Designing an antibody against a Flavobacterium protein

The target is the secretion system C-terminal sorting domain-containing protein from Flavobacterium sp.

Target sequence (residues cited without a prefix): MDGISYYPNPVKEELHLTWNLVANKLVKSIYLHDLNGRVLKTYSNLEHTSSYKISFFDYPQGTYLVVVQYNTNEQKTIKIVKK

Starting antibody Fv (heavy chain H: and light chain L:, each numbered sequentially): VH: QVQLQQPGAELVRPGASVKLSCKASGYTFDNTIINWFKQRPDQGLEWIGRILVIFDIVHYNQKFKDKAILTVDRSSSTAYMQLSSLTSEDSAVYYCTRTAIGGVPELIYEYWGQGTSVTVSS VL: DVVMTQTPLSLPVSLGDQASISCRSSQTLDDSNGNTYLHWYLQKPGQSPKLLIYKVSNRASGVPDRFSGSGSGTDFTLKISRVEAEDLGVYFCSQSSTSVWTFGGGTKLEIK

Co-folded model of the target and the binder:
Amino acid sequence: MDGISYYPNPVKEELHLTWNLVANKLVKSIYLHDLNGRVLKTYSNLEHTSSYKISFFDYPQGTYLVVVQYNTNEQKTIKIVKK
Amino acid sequence: QVQLQQPGAELVRPGASVKLSCKASGYTFDNTIINWFKQRPDQGLEWIGRILVIFDIVHYNQKFKDKAILTVDRSSSTAYMQLSSLTSEDSAVYYCTRTAIGGVPELIYEYWGQGTSVTVSS
Amino acid sequence: DVVMTQTPLSLPVSLGDQASISCRSSQTLDDSNGNTYLHWYLQKPGQSPKLLIYKVSNRASGVPDRFSGSGSGTDFTLKISRVEAEDLGVYFCSQSSTSVWTFGGGTKLEIK
Repeated sequence: MDGISYYPNPVKEELHLTWNLVANKLVKSIYLHDLNGRVLKTYSNLEHTSSYKISFFDYPQGTYLVVVQYNTNEQKTIKIVKK
Repeated sequence: QVQLQQPGAELVRPGASVKLSCKASGYTFDNTIINWFKQRPDQGLEWIGRILVIFDIVHYNQKFKDKAILTVDRSSSTAYMQLSSLTSEDSAVYYCTRTAIGGVPELIYEYWGQGTSVTVSS
Repeated sequence: DVVMTQTPLSLPVSLGDQASISCRSSQTLDDSNGNTYLHWYLQKPGQSPKLLIYKVSNRASGVPDRFSGSGSGTDFTLKISRVEAEDLGVYFCSQSSTSVWTFGGGTKLEIK
């Protein structure tokens, strides 16, 4: 499957994302959004990766969006709660 | 290309309600935040609220929470704002805007509708 | 709410002049990641606002290089190096640093 595994949620310090490398559907970028539409952080050039760690240590408690952009222009949006 | 279609004008009576539409074109409606703004010549632009389409999460400016209701219809790619108990203070141009989530790297106001001019008149 | 104060309210110019518009916020627009959430829009008569500059100094697609933005914290400036007729209209600064987005009162750029 081409899904994204992620843990922990809720997150306290680090969010761990993992996925399988699929030849024609690679993770290109990850965007961290708040619920107000701001892009808080962009992680780029991920085409040769199968995992990534996002630090939430410095963010206030609340709900965030982690948007995974594939090289196919598909997106997966993950709702993450910071505690 | 993302476009936001709004009707040009609405003439309504005091005390009535109006439901303003904002029809988006494109595959990415679920991956958007729709914002609504009010503009009067003497008060500039005011942010009314936003709706995160994919999770149906709405956030209102406290000033408008008893005036406006934001909804979406995902099957028709249309956002709505209902304004209630209309008075002359509600006569304004109302804009919807679209901000993409993800592939639009940091432009919060990337696309604006052309606005709907609401006139509240007896 | 973050109050955005724009000056001047009206800016009459001759074509070819340099124009400068000031925007001041009631609190910092910076975050801990180095982002500063200050944006500029131009609204021409009868049109919706169009984004000119985002995050202080970044020109939106299609915006000529005669437009430049600068500033940090609470004080920001938009400059137009050589005003052309197509630049006339009302300029707004805006902030998205908080959940409630707010705008300056506008500066009308007009030919004297």

All structures and outcomes here are predictions from a structural model, plausible but not confirmed by measurement.

Problem 1. In the starting design, H:Leu52 rests against Leu65, and L:Tyr37 against Arg38. H:Ile101 contacts His33 and Val67, and its backbone hydrogen-bonds to Gln75. What does H:Leu52Tyr + H:Ile101Gln + L:Tyr37Phe do?

Solution. Predicted affinity is far lower, so the starting design remains the incumbent, the best so far and the basis for the next variant. The model cannot place this variant reliably. Putting bulkier or more polar groups against Leu65 and Val67 may be responsible, but the mutations' effects cannot be separated.

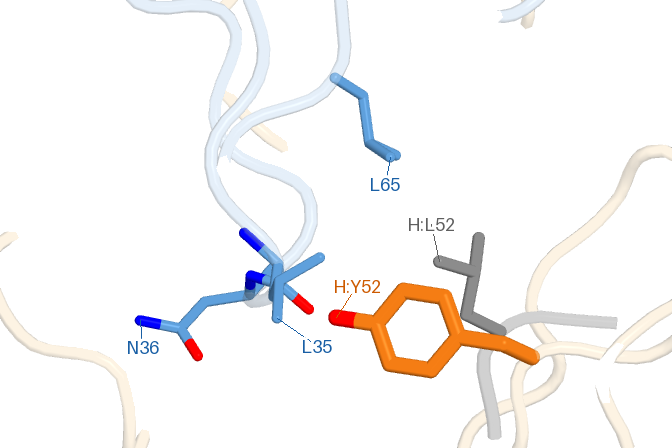
H:Leu52Tyr is overlaid on the earlier pose near Leu35, Asn36 and Leu65, with the old side chain gray, the new one orange and target residues blue. The close-ups each come from a single predicted structure, whose polar contacts are dashed; the text goes by what most predictions agree on, which may be fewer bonds.

Problem 2. H:Gly103, in CDR-H3, only grazes Tyr31. How does H:Gly103Arg fare?

Solution. It is expected to help, and the variant becomes the incumbent. The arginine merely brushes His33 and Val39. Nearby, H:Glu106 gains a hydrogen bond to the Val39 backbone, and H:Ile101 trades Val67 for Thr77. The benefit may come from resettling the loop.

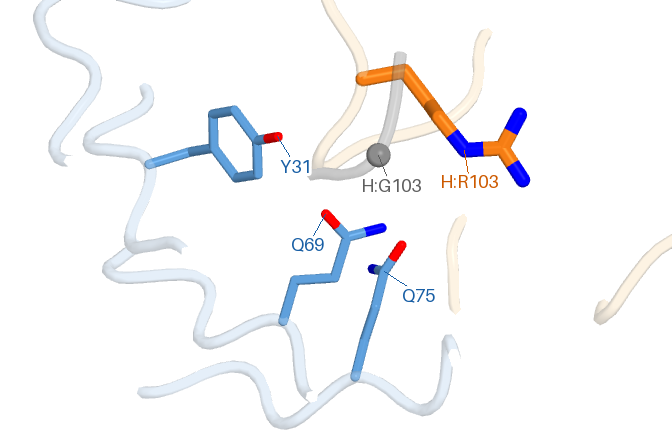
H:Gly103Arg is shown with target Tyr31, Gln69 and Gln75.

Problem 3. H:Thr28, in CDR-H1, has no lasting contact with the target. Does H:Thr28Asn matter?

Solution. Predicted affinity is about the same, and the incumbent stays. Asparagine also makes no consistent contact, which probably explains the indifference.

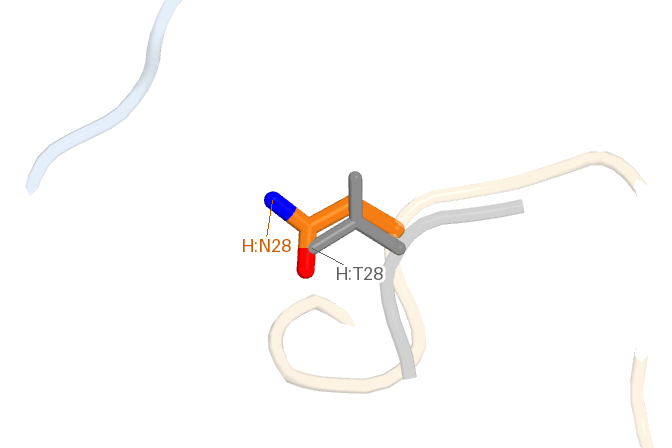
H:Thr28Asn is shown with no target residue close enough to draw.

Problem 4. H:Ile101, in CDR-H3, now lies against Thr77 and retains its backbone bond to Gln75. What follows from H:Ile101Leu?

Solution. This variant is a better predicted binder and takes over as incumbent. Leucine keeps the backbone bond and nestles against His33, Leu65 and Val67, while H:Asn31 gains hydrogen bonds to Gln75 and Thr77. Leucine is the same size as isoleucine but branches farther from the backbone, which apparently suits this largely nonpolar patch on the target's strands.

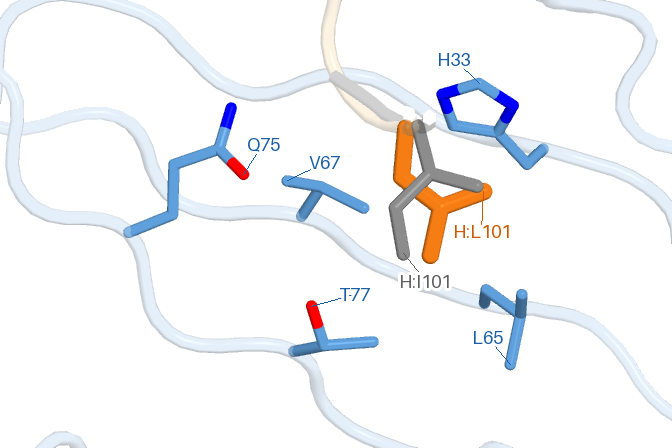
H:Ile101Leu is shown among target His33, Leu65, Val67, Gln75 and Thr77.

Problem 5. H:His59, in CDR-H2, makes no persistent target contact. What is the effect of H:His59Arg?

Solution. It is expected to make little difference and is not kept. Arginine reaches Asn36 and forms a hydrogen bond, but the cost of desolvating and ordering a flexible side chain may cancel the gain.

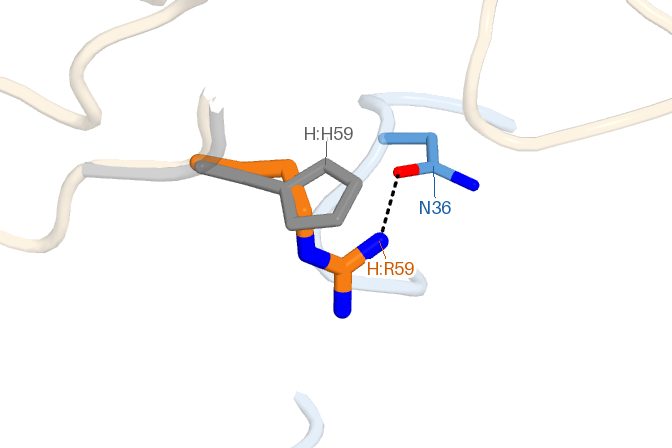
H:His59Arg is shown beside target Asn36.

Problem 6. H:Ile33, in CDR-H1, skims Leu35, Asn36 and Gly37. H:Leu101 covers His33, Leu65 and Val67, while H:Glu106 lies along Arg38 and Val39 and bonds to the latter's backbone. How does H:Ile33Phe + H:Leu101Ile + H:Glu106Gly compare?

Solution. It is a much poorer predicted binder, so the incumbent stands. Phenylalanine settles against Leu35 and Gly37, but isoleucine misses Leu65 and glycine gives up the glutamate's contacts. H:Asn31 also loses its bond to Gln75, and H:Ile54 its contact with Thr77. These losses plausibly outweigh the gains, though no single mutation can be blamed.

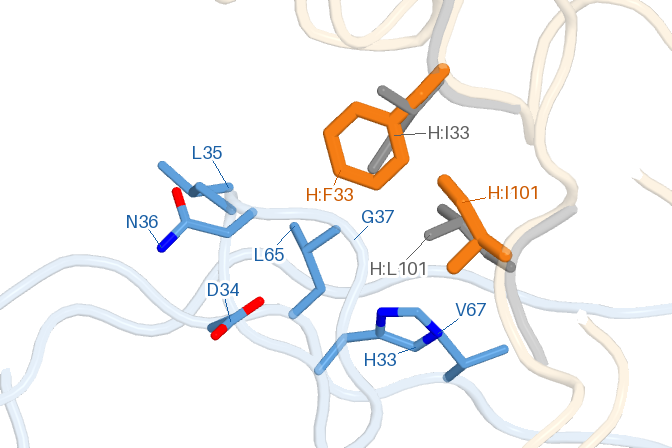
H:Leu101Ile and H:Ile33Phe are shown with target His33 through Gly37, Leu65 and Val67.

Problem 7. H:Arg103 lightly touches Val39, Gln69 and Gln75. L:Tyr37, in CDR-L1, leans on Arg38, to which the backbone of L:Ser97, in CDR-L3, hydrogen-bonds. What comes of H:Arg103Gln + L:Tyr37Asn + L:Ser97Thr?

Solution. Predicted affinity hardly moves, and the incumbent is retained. Glutamine grazes Val39, asparagine barely reaches Arg38, and threonine preserves the backbone bond. A new salt bridge between L:Asp31 and Arg38 may offset the lost aromatic packing.

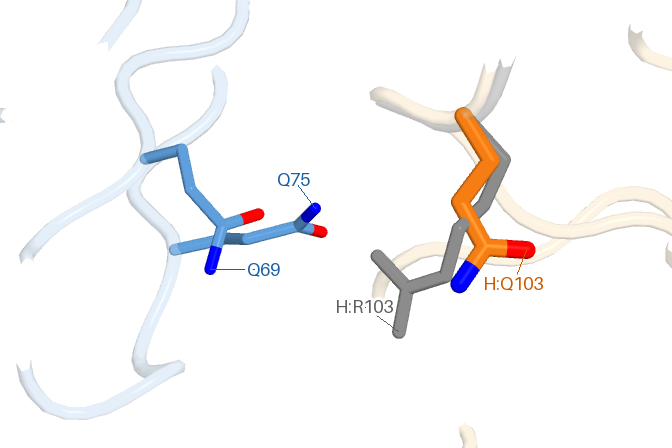
H:Arg103Gln is shown with target Gln69 and Gln75.

Problem 8. L:Ser97 holds Arg38 through a backbone hydrogen bond. What happens with L:Ser97Leu?

Solution. The variant is about an equal predicted binder and is not adopted. Leucine keeps the bond, and the backbone of L:Ser96 adds another to Arg38. Serine, threonine and leucine all support the contact, presumably because it uses the binder's main chain.

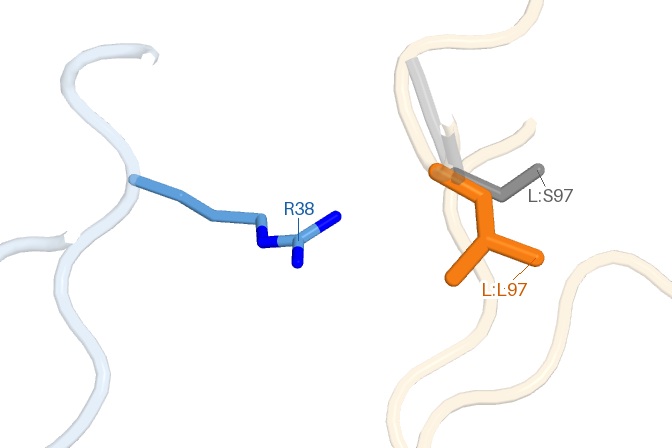
L:Ser97Leu is shown beside target Arg38.

Problem 9. The backbone of H:Gly102, in CDR-H3, hydrogen-bonds to His33. What does H:Gly102Ser do?

Solution. It is expected to hurt greatly, and glycine stays. Serine keeps that bond, contacts Tyr31 and Val67, and adds hydrogen bonds to Gln69 and Gln75, so the contacts do not explain the result. Perhaps the loop needs a backbone shape or a close approach that only glycine readily allows.

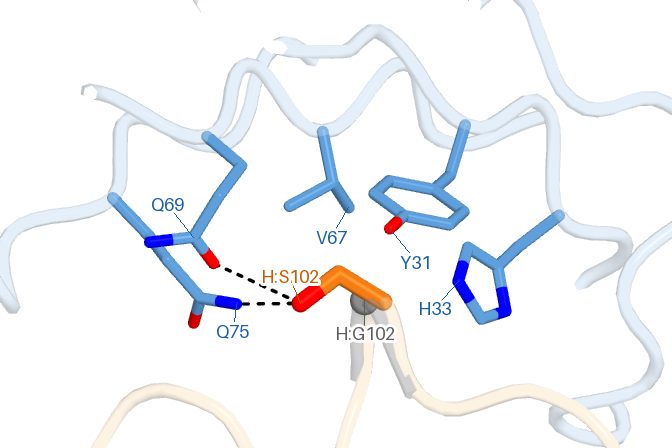
H:Gly102Ser is shown among target Tyr31, His33, Val67, Gln69 and Gln75.

Problem 10. H:Leu101 sits on His33, Leu65 and Val67, H:Arg103 brushes Val39, Gln69 and Gln75, and L:Tyr37 lies against Arg38. How does H:Leu101Ile + H:Arg103Ala + L:Tyr37Leu fare?

Solution. Predicted affinity is much lower, leaving the incumbent in place. Isoleucine retains only the backbone bond to Gln75, alanine grazes Val39, and the light-chain leucine still meets Arg38. H:Asn31 loses its bonds to Gln75 and Thr77. This looks like a reversal of the gains from H:Ile101Leu, although the other mutations may contribute.

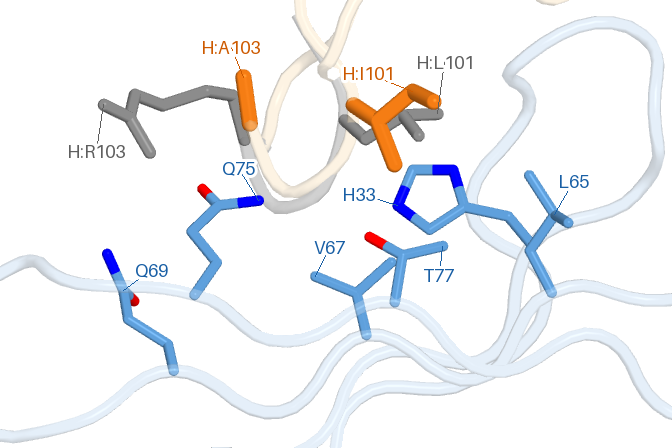
H:Leu101Ile and H:Arg103Ala are shown with target His33, Leu65, Val67, Gln69, Gln75 and Thr77.

Problem 11. H:Leu101 contacts His33, Leu65 and Val67, with its backbone bonded to Gln75. What is the effect of H:Leu101Glu?

Solution. The result is a far poorer predicted binder and is discarded. No dependable binding pose emerges. A likely reason is that burying a carboxylate against Leu65 and Val67 strips away its water without adequate compensation.

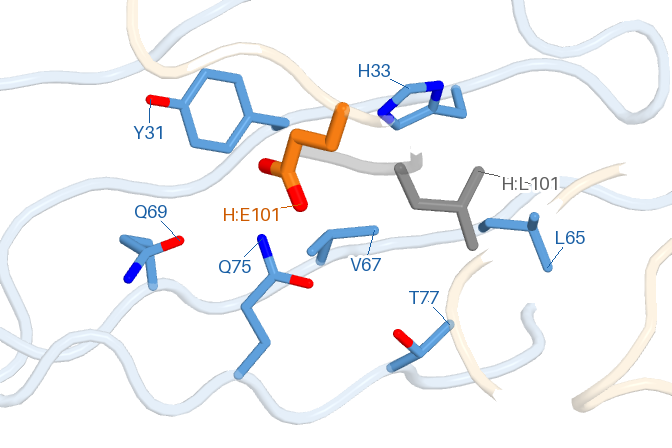
H:Leu101Glu is overlaid on the earlier pose near target residues including His33, Leu65 and Val67.

Problem 12. H:Arg50, in CDR-H2, touches and hydrogen-bonds to Asn36. In CDR-H3, H:Val104 contacts Tyr31 and Val39, and H:Glu106 engages Arg38 and Val39. What follows from H:Arg50Gln + H:Val104Tyr + H:Glu106Ala?

Solution. Together they are expected to hurt badly, and none is kept. Glutamine still touches Asn36 and bonds to the Leu35 backbone, but tyrosine only skims Tyr31, alanine makes no lasting contact, and H:Asn31 loses its bond to Gln75. Reduced contact with the target loop around Arg38 and Val39 is a plausible cause, though each mutation's share is unknown.

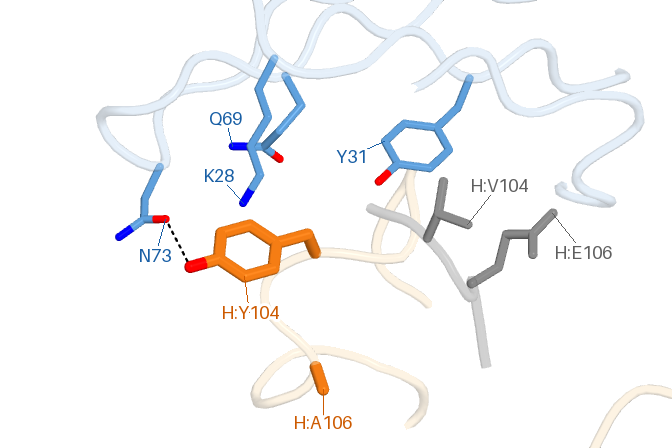
H:Val104Tyr and H:Glu106Ala are shown with target Lys28, Tyr31, Gln69 and Asn73, with the old binder overlaid on the new pose.

Problem 13. H:Leu52, in CDR-H2, rests on Leu65. How does H:Leu52Asp compare?

Solution. Predicted affinity is far lower, and leucine stays. Aspartate scarcely reaches Leu65, the binder shifts on the target, and H:Leu101 loses Val67. A short, charged side chain probably cannot replace the hydrophobic contact that helps position the antibody.

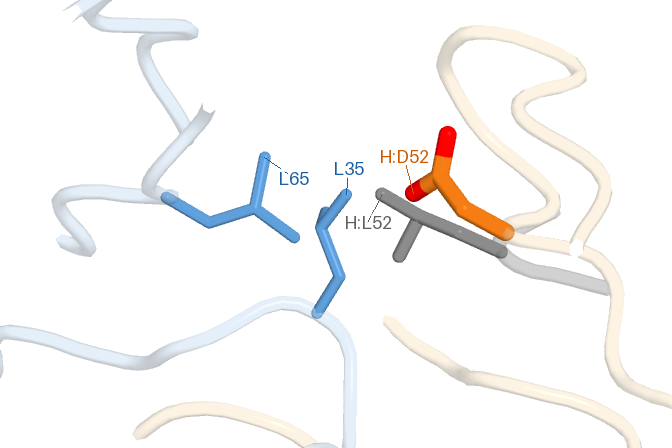
H:Leu52Asp is shown with target Leu35 and Leu65.

Problem 14. H:Gly102 meets His33 through a backbone hydrogen bond. What happens with H:Gly102Phe?

Solution. This is a much poorer predicted binder, so the incumbent holds. Phenylalanine lies against Gln75, and the backbone bond to His33 passes to H:Leu101, which loses both its Val67 contact and its bond to Gln75. As with serine, the inference is that this position accommodates a side chain poorly.

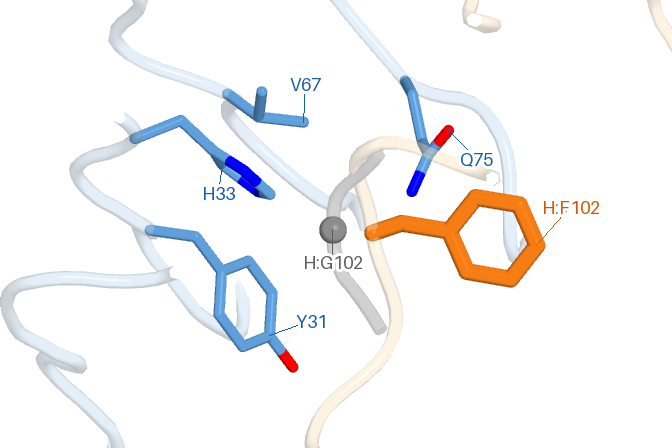
H:Gly102Phe is shown among target Tyr31, His33, Val67 and Gln75.

Problem 15. H:His59 has no stable target contact, H:Ala100 in CDR-H3 grazes His33, and the L:Ser97 backbone bonds to Arg38. What does H:His59Arg + H:Ala100Pro + L:Ser97Leu do?

Solution. Predicted affinity is higher, and the variant becomes the incumbent. Arginine brushes Asn36, proline makes no sustained contact, and leucine keeps the backbone bond to Arg38, joined by one from L:Ser96. The arginine and leucine mutations were each neutral alone, so proline may help by stiffening CDR-H3. It was never tried alone, however, and the gain may require the combination.

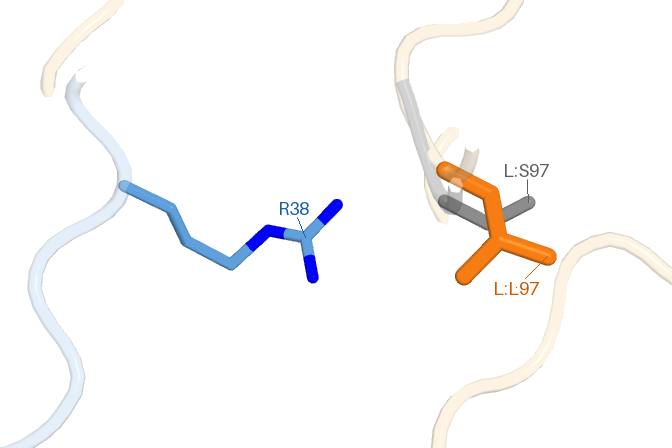
L:Ser97Leu is shown next to target Arg38.

The best design overall carries H:His59Arg + H:Ala100Pro + H:Ile101Leu + H:Gly103Arg + L:Ser97Leu. It is a far better predicted binder than the start, and its interface is modelled with confidence.

Final sequence: VH: QVQLQQPGAELVRPGASVKLSCKASGYTFDNTIINWFKQRPDQGLEWIGRILVIFDIVRYNQKFKDKAILTVDRSSSTAYMQLSSLTSEDSAVYYCTRTPLGRVPELIYEYWGQGTSVTVSS VL: DVVMTQTPLSLPVSLGDQASISCRSSQTLDDSNGNTYLHWYLQKPGQSPKLLIYKVSNRASGVPDRFSGSGSGTDFTLKISRVEAEDLGVYFCSQSLTSVWTFGGGTKLEIK

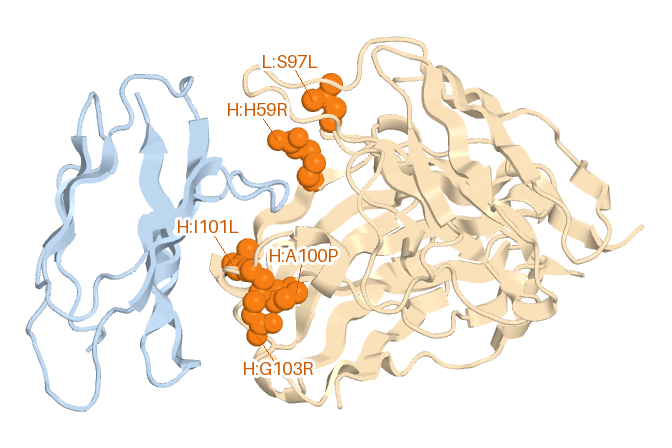
The final complex is shown with the target pale blue, the binder pale orange and side chains that differ from the start as orange spheres.

The predictions favor a binder that covers the target's strands around His33, Leu65 and Val67 with hydrophobic side chains. That means leucine rather than isoleucine at H:101 and leucine at H:52, alongside H:Phe55, which was never varied. They favor glycine at H:102, its backbone bonded to His33, and arginine over glycine at H:103, although glutamine is tolerated there in one combination. H:Asn31 supplies polar contacts to Gln75 and Thr77.

Along the target loop from Leu35 to Val39, the predictions favor keeping H:Arg50, H:Val104 and H:Glu106, though that evidence comes only from combined mutations. Arg38 is met by L:Tyr37 and by the backbones of L:96 and L:97, with latitude in the side chain at L:97. The changes to avoid are acidic residues at H:52 or H:101 and a side chain at H:102, even one that appears to add hydrogen bonds.